# Binding a DUF4440 domain: a pocket of grease ringed by arginines

What does this site ask of a binder? The target is a DUF4440 domain-containing protein, and the face in question poses a mixed problem. Its M40, F78, W90, F114 and L116 offer greasy surface, while R64, R71, R77, R146 and R147 bring positive charge, and D65, D87 and D118 bring negative charge. A binder has to bury hydrophobic side chains without setting like charges against each other.

Target sequence: MRMWLLLSLLLPAGLYVPSVAAQSPEAAVRAVIDQLFDGMRAGDSTRVRAVFHPQARLWTIAERDGTPVLREGAVDRFVAAVGSPRDAVWDERIRDVEIRVDDRMAAAWVPYAFFLGDAFSHCGVNALQLVDDGPGWRILALTDTRRQHGCERWTEGGDGQGADENPDG

The binder is a 77-residue minibinder with three helices. The loop after helix 1 contains D26 to D29.

Starting binder sequence: MSEEELRELALKELKKAAWAIAFFFDIYDEDEAKEIFRNLYKKRFGEEPSEEELEEFIKEMKEKWEEEEEEEEEEEE

Computed backbone of the complex, before any changes:
Amino acid sequence: MRMWLLLSLLLPAGLYVPSVAAQSPEAAVRAVIDQLFDGMRAGDSTRVRAVFHPQARLWTIAERDGTPVLREGAVDRFVAAVGSPRDAVWDERIRDVEIRVDDRMAAAWVPYAFFLGDAFSHCGVNALQLVDDGPGWRILALTDTRRQHGCERWTEGGDGQGADENPDG
Amino acid sequence: MSEEELRELALKELKKAAWAIAFFFDIYDEDEAKEIFRNLYKKRFGEEPSEEELEEFIKEMKEKWEEEEEEEEEEEE
């Protein structure tokens, strides 16, 4: 008589607690990225500030009359702005997110389009660096590009399901 | 409030929103700022802004940028 086979069948679906399962580093990094944009949508400056490392730097690289211009943003100014406007939702939509993790450092490639409510404003890519230096993953650097044309993937069809549902990885 | 007064209030709020976007995302290029304003305007009113409305928006945005430059220079002293 082989009694061992009966014990391996005691894993009912009800014992699965997904919130207890070890979160991959990539999923933890994704959660920080989602918190940034969810906080912007909610106008919640506390949630937005929490994703930034105290040493975080923001940059934008764009062209002006064919000349590249790099500008540094201010985290405190951005966080304050998120908490101020109430007339329309600041909706930064993202898709095709790519995340790479090495130990306590991560890099993310985050294509985006910004909408004021339902009004398209601009699109581009956020390039992020994140670190986990004790309290959890936080954004150490965010550099973005910005454009108003060539954004048809965000404004045509009205159905971005396939892009946001890119293969996990 | 008349329909015209409501439209003027809506336009004022739209400009504030466009300036906020320009300031917080460091949008310093006039053509870029105009395009953002044009998109917001079309969504809100269903029509294109006039050339005069575009130029007025840019003039007001530049005044806001000059005010911030003056404040930054004072803080550096």
């Amino acid at each position: 008589m082989r009694m061992w086979l009966l014990l391996s069948l005691l894993l009912p679906a009800g014992l699965y607690v997904p919130s207890v399962a070890a979160q991959s580093p990539e999923a933890a990094v994704r959660a920080v990225i989602d918190q940034l944009f969810d906080g912007m949508r909610a106008g919640d400056s506390t949630r937005v500030r929490a994703v930034f490392h105290p040493q975080a730097r923001l940059w934008t690289i764009a062209e002006r009359d064919g000349t590249p211009v790099l500008r540094e943003g201010a985290v405190d100014r951005f966080v304050a702005a998120v908490g101020s406007p109430r007339d329309a939702v600041w909706d930064e939509r993202i898709r095709d997110v790519e995340i790479r993790v090495d130990d306590r450092m991560a890099a993310a490639w985050v294509p985006y389009a910004f909408f004021l409510g339902d009004a398209f404003s601009h699109c581009g890519v956020n390039a992020l660096q994140l670190v986990d230096d004790g309290p959890g993953w936080r954004i150490l650097a965010l550099t973005d590009t910005r454009r108003q044309h060539g954004c048809e993937r965000w404004t045509e069809g009205g159905d971005g399901q396939g892009a946001d549902e890119n293969p996990d990885g | 409030m008349s329909e015209e007064e409501l439209r003027e209030l809506a336009l004022k709020e739209l400009k504030k929103a466009a300036w906020a976007i320009a300031f917080f995302f460091d949008i310093y290029d006039e053509d870029e700022a105009k395009e953002i304003f044009r998109n917001l305007y079309k969504k809100r009113f269903g029509e294109e802004p006039s050339e005069e409305e575009l130029e007025e928006f840019i003039k007001e945005m530049k005044e806001k940028w000059e005010e911030e430059e003056e404040e930054e220079e004072e803080e550096e002293e």

How are the answers known? Everything here is computed, not measured: a structure prediction model supplies the poses, and its judgement of the interface is what tells us how each sequence change fares. The starting binder gets no pose that can be trusted. In each round, edits are made to the template, meaning the best design so far, and are kept only if the prediction improves.

## The loop and the helices beside it

Is predicted binding to the target diminished in the F23L + D26N + D29L variant?

Result: Yes, diminished. The template stays as it was. Binder residue F23 lies near the end of helix 1, and D26 and D29 lie in the loop. Neither the template nor the variant has a reliable pose, so no contact can be compared. The edit removes an aromatic ring and two negative charges, and losing the charges may matter on a target face so rich in arginine.

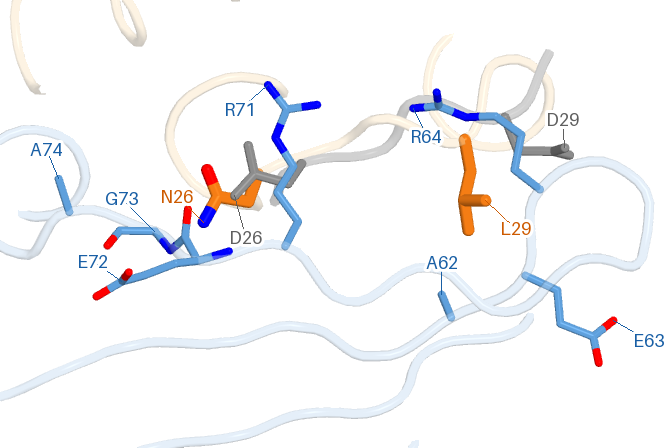
Close-up of D26N and D29L, with the old side chains gray, the new ones orange and target residues including E63, R64 and R71 blue. Only one of the repeated predictions is pictured each time, with dashes for its possible hydrogen bonds; some don't hold up in repeat predictions, and the text doesn't count them.

Good or bad for predicted binding: I27Q + Y28L + E68W?

Result: Bad. The edits are dropped. I27 and Y28 are neighbors in the binder's loop, while E68 is far along the chain in helix 3. The edit makes one loop residue polar, swaps the tyrosine for a smaller aliphatic side chain, and replaces an acid with a bulky aromatic. With no dependable pose before or after, the contacts cannot say which change does the harm.

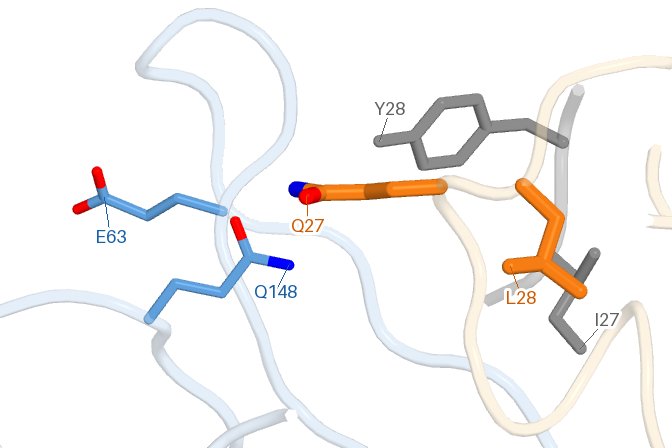
Close-up of I27Q and Y28L, the old binder laid onto the new pose, with target residues E63 and Q148.

Would I21M + L40E disrupt predicted binding to the target?

Result: Yes, binding is expected to suffer, and the template is unchanged. I21 is in helix 1 of the binder and L40 in helix 2. Again neither version is placed with confidence. I21M keeps a hydrophobic side chain, whereas L40E puts a charge where there was a greasy one. That second change looks the more drastic, but the two are not tested apart.

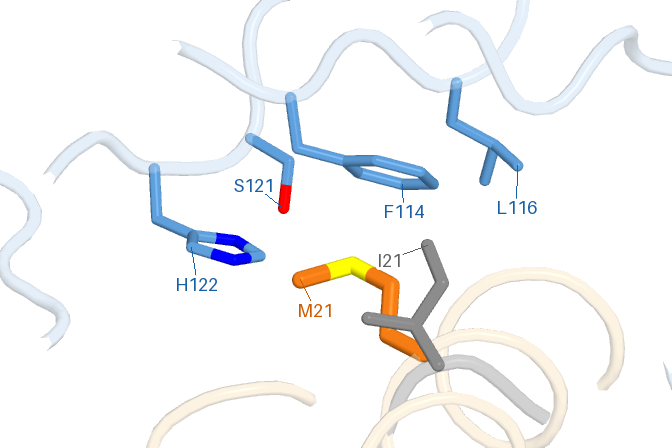
Close-up of I21M, with target residues F114, L116, S121 and H122.

Is predicted binding to the target worse or better with A20Q + Y28E + E32M?

Result: Better, and by a large margin. All three edits enter the template, which now has a confident pose. Binder residue Q20, in helix 1, only grazes the target's P85 and R86. E28, in the loop, lies against R64 and forms salt bridges with R64 and R71. M32, at the start of helix 2, rests on R146, R147 and Q148, and its backbone hydrogen-bonds to Q148. A negative charge at position 28 plausibly suits the paired arginines, though the gain belongs to the three edits together.

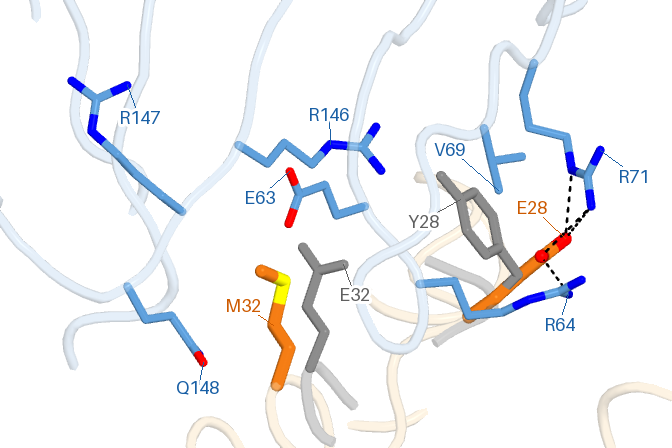
Close-up of Y28E and E32M, with target residues including R64, R71, R146 and Q148.

## The end of helix 1, facing R77 and W90

Briefly: K12E + F23D + K34R and predicted binding?

Result: Impairs it. The template is kept. K12 and K34 have no lasting contact with the target, and neither do their replacements. F23 is different: its ring lies against the target's R77, and D23 hardly reaches that residue. Elsewhere the binder loses E13's contact with D87, I21's with W90 and a salt bridge from E72 to R77, while F24 gains contact with M40. The smaller aspartate probably cannot replace the surface of the ring, but this round does not isolate it.

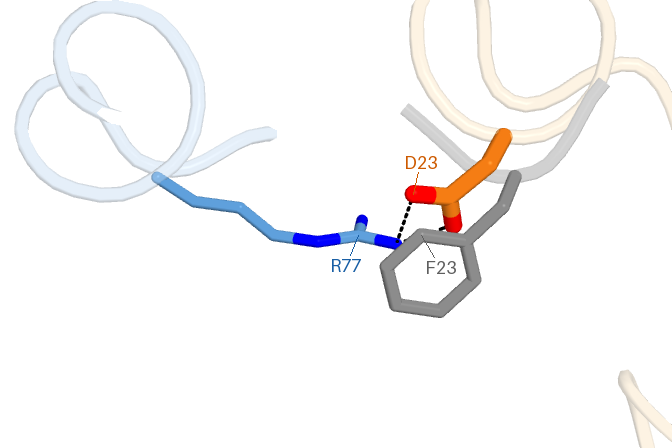
Close-up of F23D, with target residue R77.

Is predicted binding to the target diminished in the F23D variant?

Result: Yes, and severely. The edit is not carried forward. Here the change stands alone, so the loss is its own. In the template, F23 covers part of the target's R77; with D23 the model no longer finds a trustworthy pose. Aspartate could in principle pair with arginine, yet the loss of the ring's bulk appears to cost more.

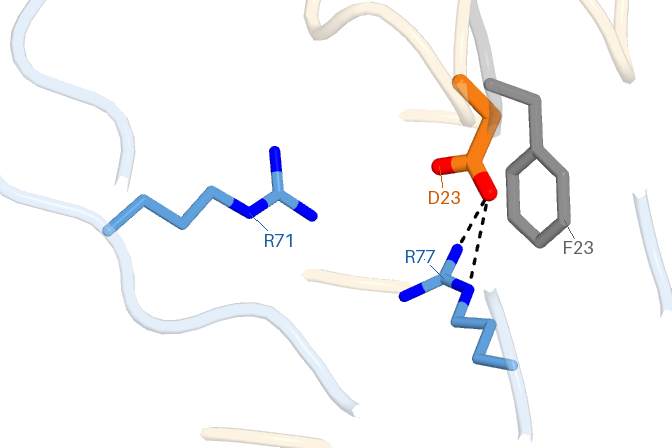
Close-up of F23D, with target residues R71 and R77.

Good or bad for predicted binding: F23D + I36L + E68F?

Result: Bad, by a wide margin. The template stands. F23 again gives up its place against R77. I36, in helix 2, touches the target's S121 in the template, and E68 in helix 3 has no steady partner. The variant's pose is too uncertain to show what the new side chains do. F23D does similar damage alone, so nothing here shows whether I36L or E68F adds to it.

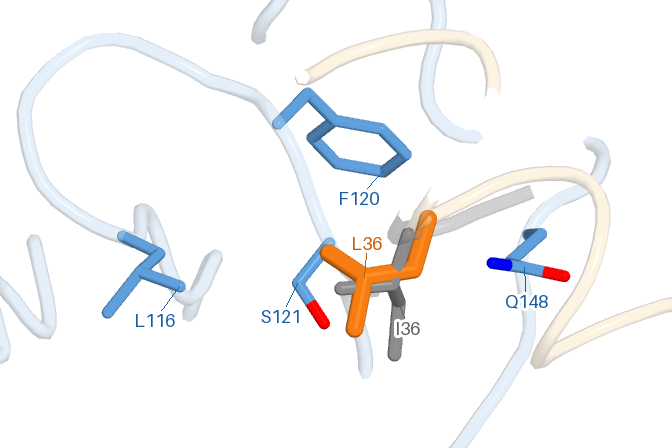
Close-up of I36L, with target residues L116, F120, S121 and Q148.

Would I21A disrupt predicted binding to the target?

Result: No, it is predicted to enhance binding, and the edit joins the template. The contacts alone would suggest the opposite. I21, on helix 1, reaches the target's W90, F114 and L116, whereas A21 keeps only L116. The contacts do not explain the gain. One possible reading is that the smaller side chain lets the helix sit more comfortably against this greasy patch.

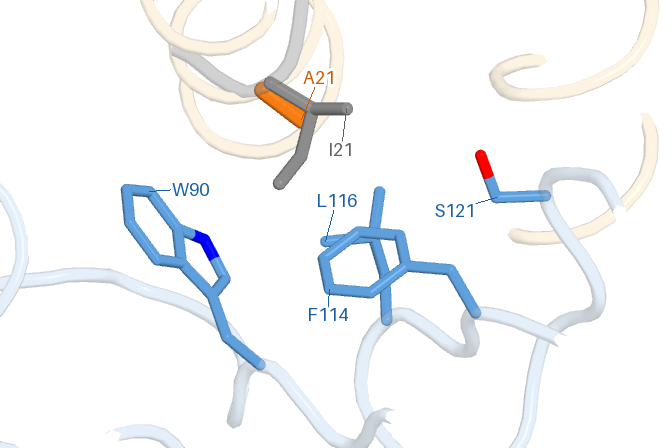
Close-up of I21A, with target residues W90, F114, L116 and S121.

## The charged loop and the start of helix 2

Is predicted binding to the target worse or better with I27R + E28K + I36L?

Result: Worse. None of the edits is kept. In the loop, I27 lies on the target's R146, but R27 ends up near R77, positive beside positive. E28 has salt bridges with R64 and R71; K28 loses both and merely touches R64. L36 adds L116 to the S121 contact that I36 already has. F25 gains a backbone hydrogen bond to R71 and D26 a salt bridge with R64, while M32 loses R147. The likeliest cost is placing two new positive charges among arginines.

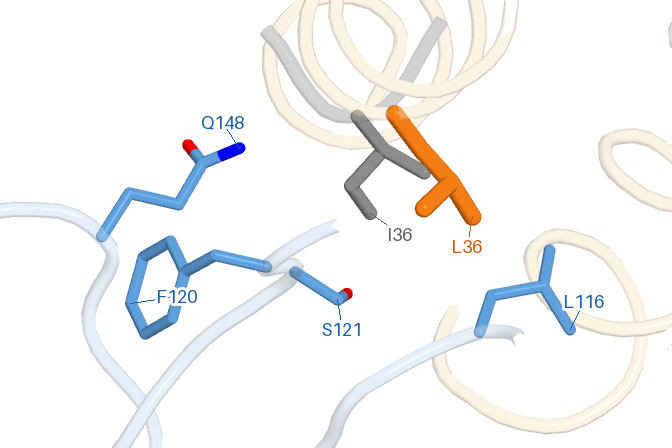
Close-up of I36L, with target residues L116, F120, S121 and Q148.

Briefly: Q20Y + A21E and predicted binding?

Result: Impairs it badly. The template is retained. Both residues are on helix 1. Q20 sits loosely by the target's P85, R86 and D87, and A21 rests on L116. The variant has no reliable pose, so the new contacts are unknown. A charged glutamate is a poor match for a leucine, which may be part of the trouble, but the larger tyrosine arrives at the same time.

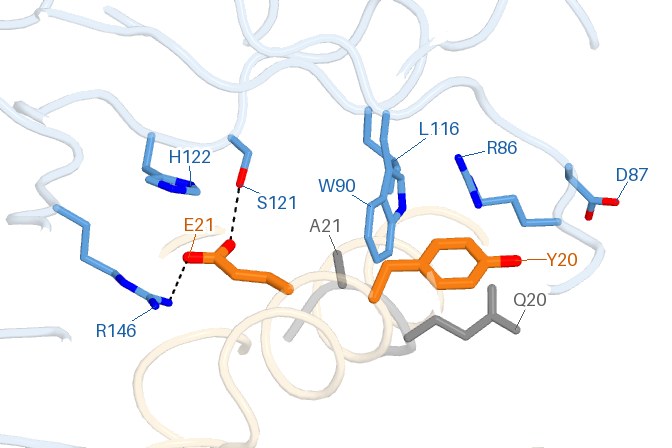
Close-up of Q20Y and A21E, with target residues including R86, D87, W90 and L116.

Is predicted binding to the target diminished in the F23D variant now that the template carries A21?

Result: Yes, diminished, and the edit is left out. F23 both lies against the target's R77 and hydrogen-bonds to it through its backbone. D23 keeps no steady contact at all. The edit is alone once more, and the inference is the same: at this spot the ring's surface is worth more than an added negative charge that finds no partner.

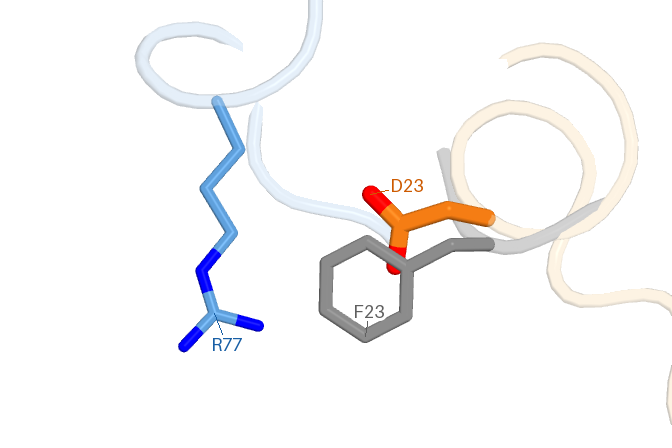
Close-up of F23D, with target residue R77.

Good or bad for predicted binding: F24P + E28Q + M32Q?

Result: Bad, and heavily so. The template does not change. F24, near the end of helix 1, touches the target's A81 and W90. E28 has its salt bridges with R64 and R71, and M32 covers R146, R147 and Q148 while its backbone bonds to Q148. The variant loses its confident pose, and all these contacts with it. Glutamine is neutral and cannot form E28's salt bridges, a plausible share of the loss, though the three edits cannot be separated.

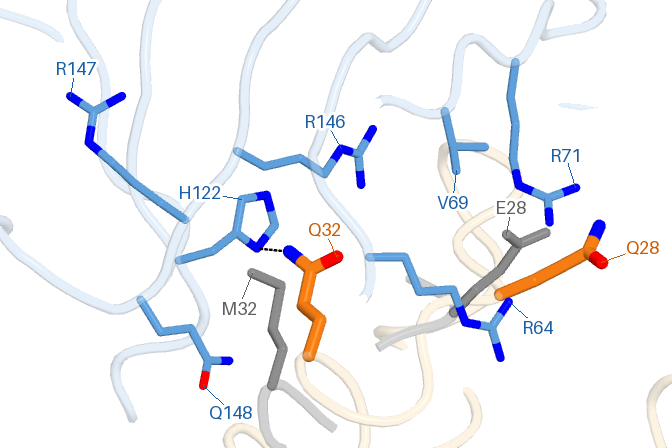
Close-up of E28Q and M32Q, with target residues including R64, R71, R146 and Q148.

## The greasy core and its acidic edge

Would A17V + A21S + F25H disrupt predicted binding to the target?

Result: Yes, binding is strongly disrupted in the model. The edits are discarded. All three positions are on helix 1. A17 touches the target's D87 and A21 touches L116, but F25 does the most: it reaches M40, F78, W90 and F114, and its backbone hydrogen-bonds to R146. No dependable pose survives. Histidine is more polar than phenylalanine, so it probably suits that cluster less well, though A17V and A21S may contribute.

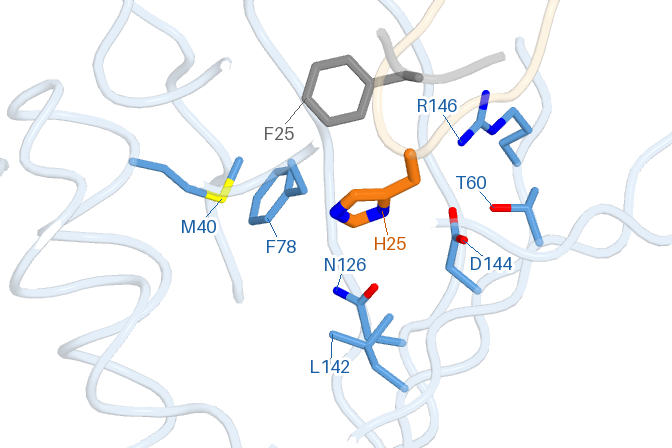
Close-up of F25H, the variant laid onto the earlier design's pose, with target residues including M40, F78 and R146.

Is predicted binding to the target worse or better with E13R + K43V + E73A?

Result: Better. The three edits become part of the template. E13, on helix 1, only skims the target's D87, acid near acid, while R13 forms a salt bridge with it. V43, in helix 2, keeps the contacts K43 has with D118 and A119. Position 73, in helix 3, has no steady contact either way. The new pairing of opposite charges at D87 is the clearest candidate for the gain, but it is not tested alone.

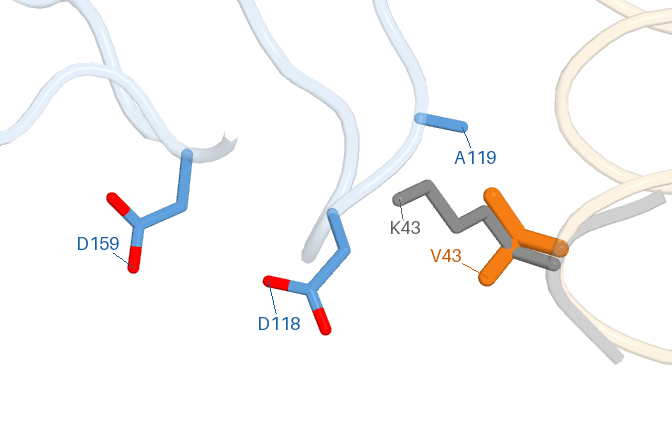
Close-up of K43V, with target residues D118, A119 and D159.

Briefly: A21V + F23D + V43D and predicted binding?

Result: Impairs it greatly. The template holds. V21 touches the target's F114 as well as L116, so it adds contact. D23 keeps the backbone hydrogen bond to R77 but loses the ring's packing. D43 still lies against D118, now with like charges close together. F25 gains R146 but gives up W90, and M32 gains H122. Repulsion between D43 and D118 may contribute, alongside the lost ring.

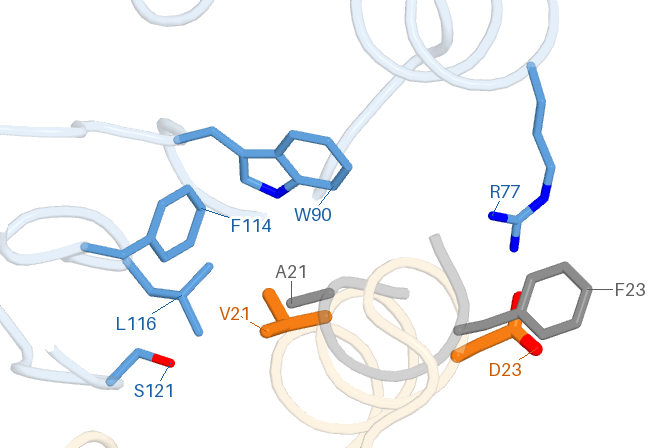
Close-up of A21V and F23D, with target residues R77, W90, F114, L116 and S121.

## The R71 and R77 corner, and L116

Is predicted binding to the target diminished in the D26H variant?

Result: No, it is about the same. With no gain, the edit is not adopted. D26, in the loop, has a salt bridge with the target's R77; H26 lies against R71 instead. F23 and F24 also lose their backbone hydrogen bonds to R77. On paper that is a poorer set of contacts, and it does not explain why the prediction holds steady.

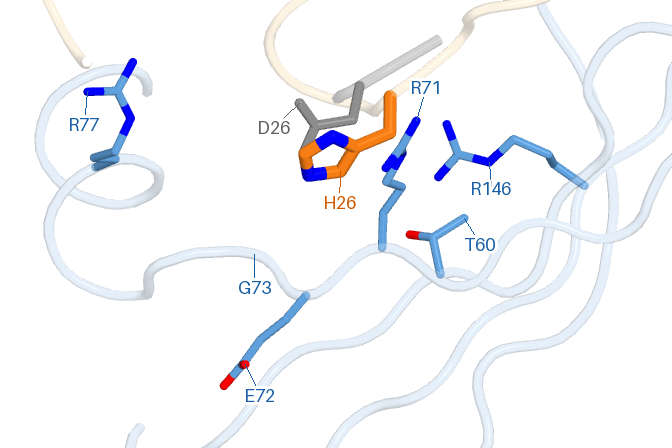
Close-up of D26H, with target residues including R71, R77 and R146.

Good or bad for predicted binding: A18I + F24A?

Result: Good. Both edits go into the template. A18, on helix 1, has no steady contact, whereas I18 lies against the target's L116. A24 keeps W90 but loses A81 and the backbone hydrogen bond to R77. Q20's side chain now hydrogen-bonds to D87 and to its backbone, and D26 touches R71. In exchange, K16 loses a salt bridge with D87, and A21 loses L116. Isoleucine's added greasy surface against leucine may help, but the edits come as a pair.

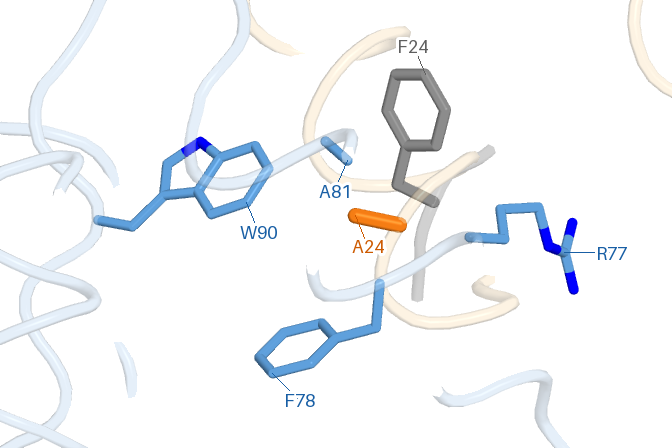
Close-up of F24A, with target residues R77, F78, A81 and W90.

Would F23D + D26H + I36L disrupt predicted binding to the target?

Result: No, binding looks undisturbed in the prediction, but it is not improved, so the template remains. D23 trades the ring's packing and the backbone hydrogen bond for a salt bridge with the target's R77. H26 gives up salt bridges with R71 and R77 and a backbone hydrogen bond to R146, keeping contact with R71 and a hydrogen bond to it. L36 adds L116 to S121. Q20 exchanges its bond with D87's side chain for one to P85's backbone, A21 regains L116, and E30's backbone bonds to D65. The new D23 salt bridge may offset the lost ring.

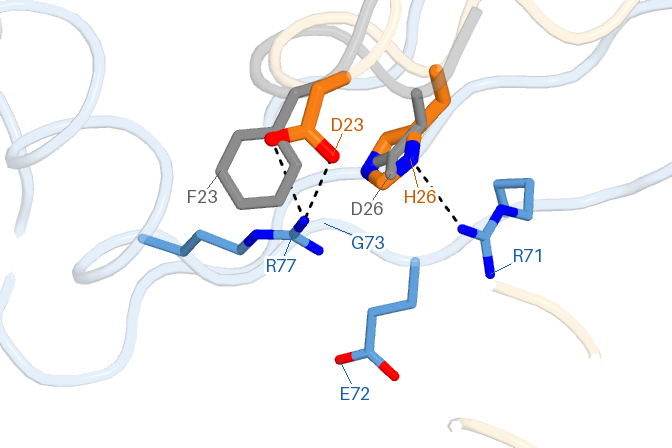
Close-up of F23D and D26H, with target residues R71, E72, G73 and R77.

## The best design and what this target wants from a binder

Which design comes out on top? It is the template formed by A18I + F24A, which carries every edit adopted along the way and is predicted to bind far better than the start.

Final binder sequence: MSEEELRELALKRLKKAIWQAAFAFDIEDEDMAKEIFRNLYKVRFGEEPSEEELEEFIKEMKEKWEEEEEEEAEEEE

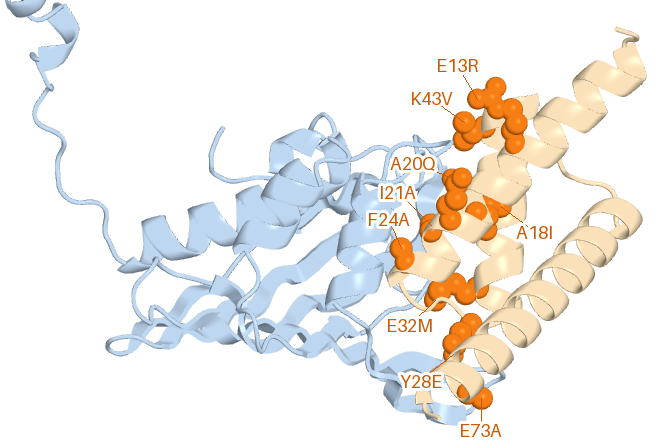
The whole final complex, target pale blue and binder pale orange, with the side chains that differ from the start as orange spheres.

Which positions carry the interface? On helix 1, F25 fills the greasy cluster of M40, F78, W90 and F114, and I18 covers L116. The predictions favor keeping position 25 aromatic; histidine appears only in a failing group. Position 21 favors a small alanine over isoleucine, the one comparison made there in isolation. Larger or more polar choices appear only in groups that lose.

What about the arginines? The predictions favor acids in the loop: E28 pairs with R71, and D26 with R71 and R77. Lysine and glutamine at position 28 both come in losing groups. Histidine at 26 is tolerated but brings no gain. F23 is the better answer to R77, since aspartate loses both times it is tried alone and only breaks even in one combination. In helix 2, M32 lies along H122, R146 and Q148.

And the acidic edge? D87 favors a positive or hydrogen-bonding partner, here R13 and Q20. Beside D118, an uncharged V43 fits, while an aspartate there belongs to a group that fails badly.

What should a designer avoid? The predictions advise against positive charge in the loop facing the arginines, negative charge beside D118, and trimming the rings at 23 and 25. Position 24 is more forgiving, since its alanine arrives in a winning pair. Contact counting also has limits: I21A improves the prediction while touching less of the target.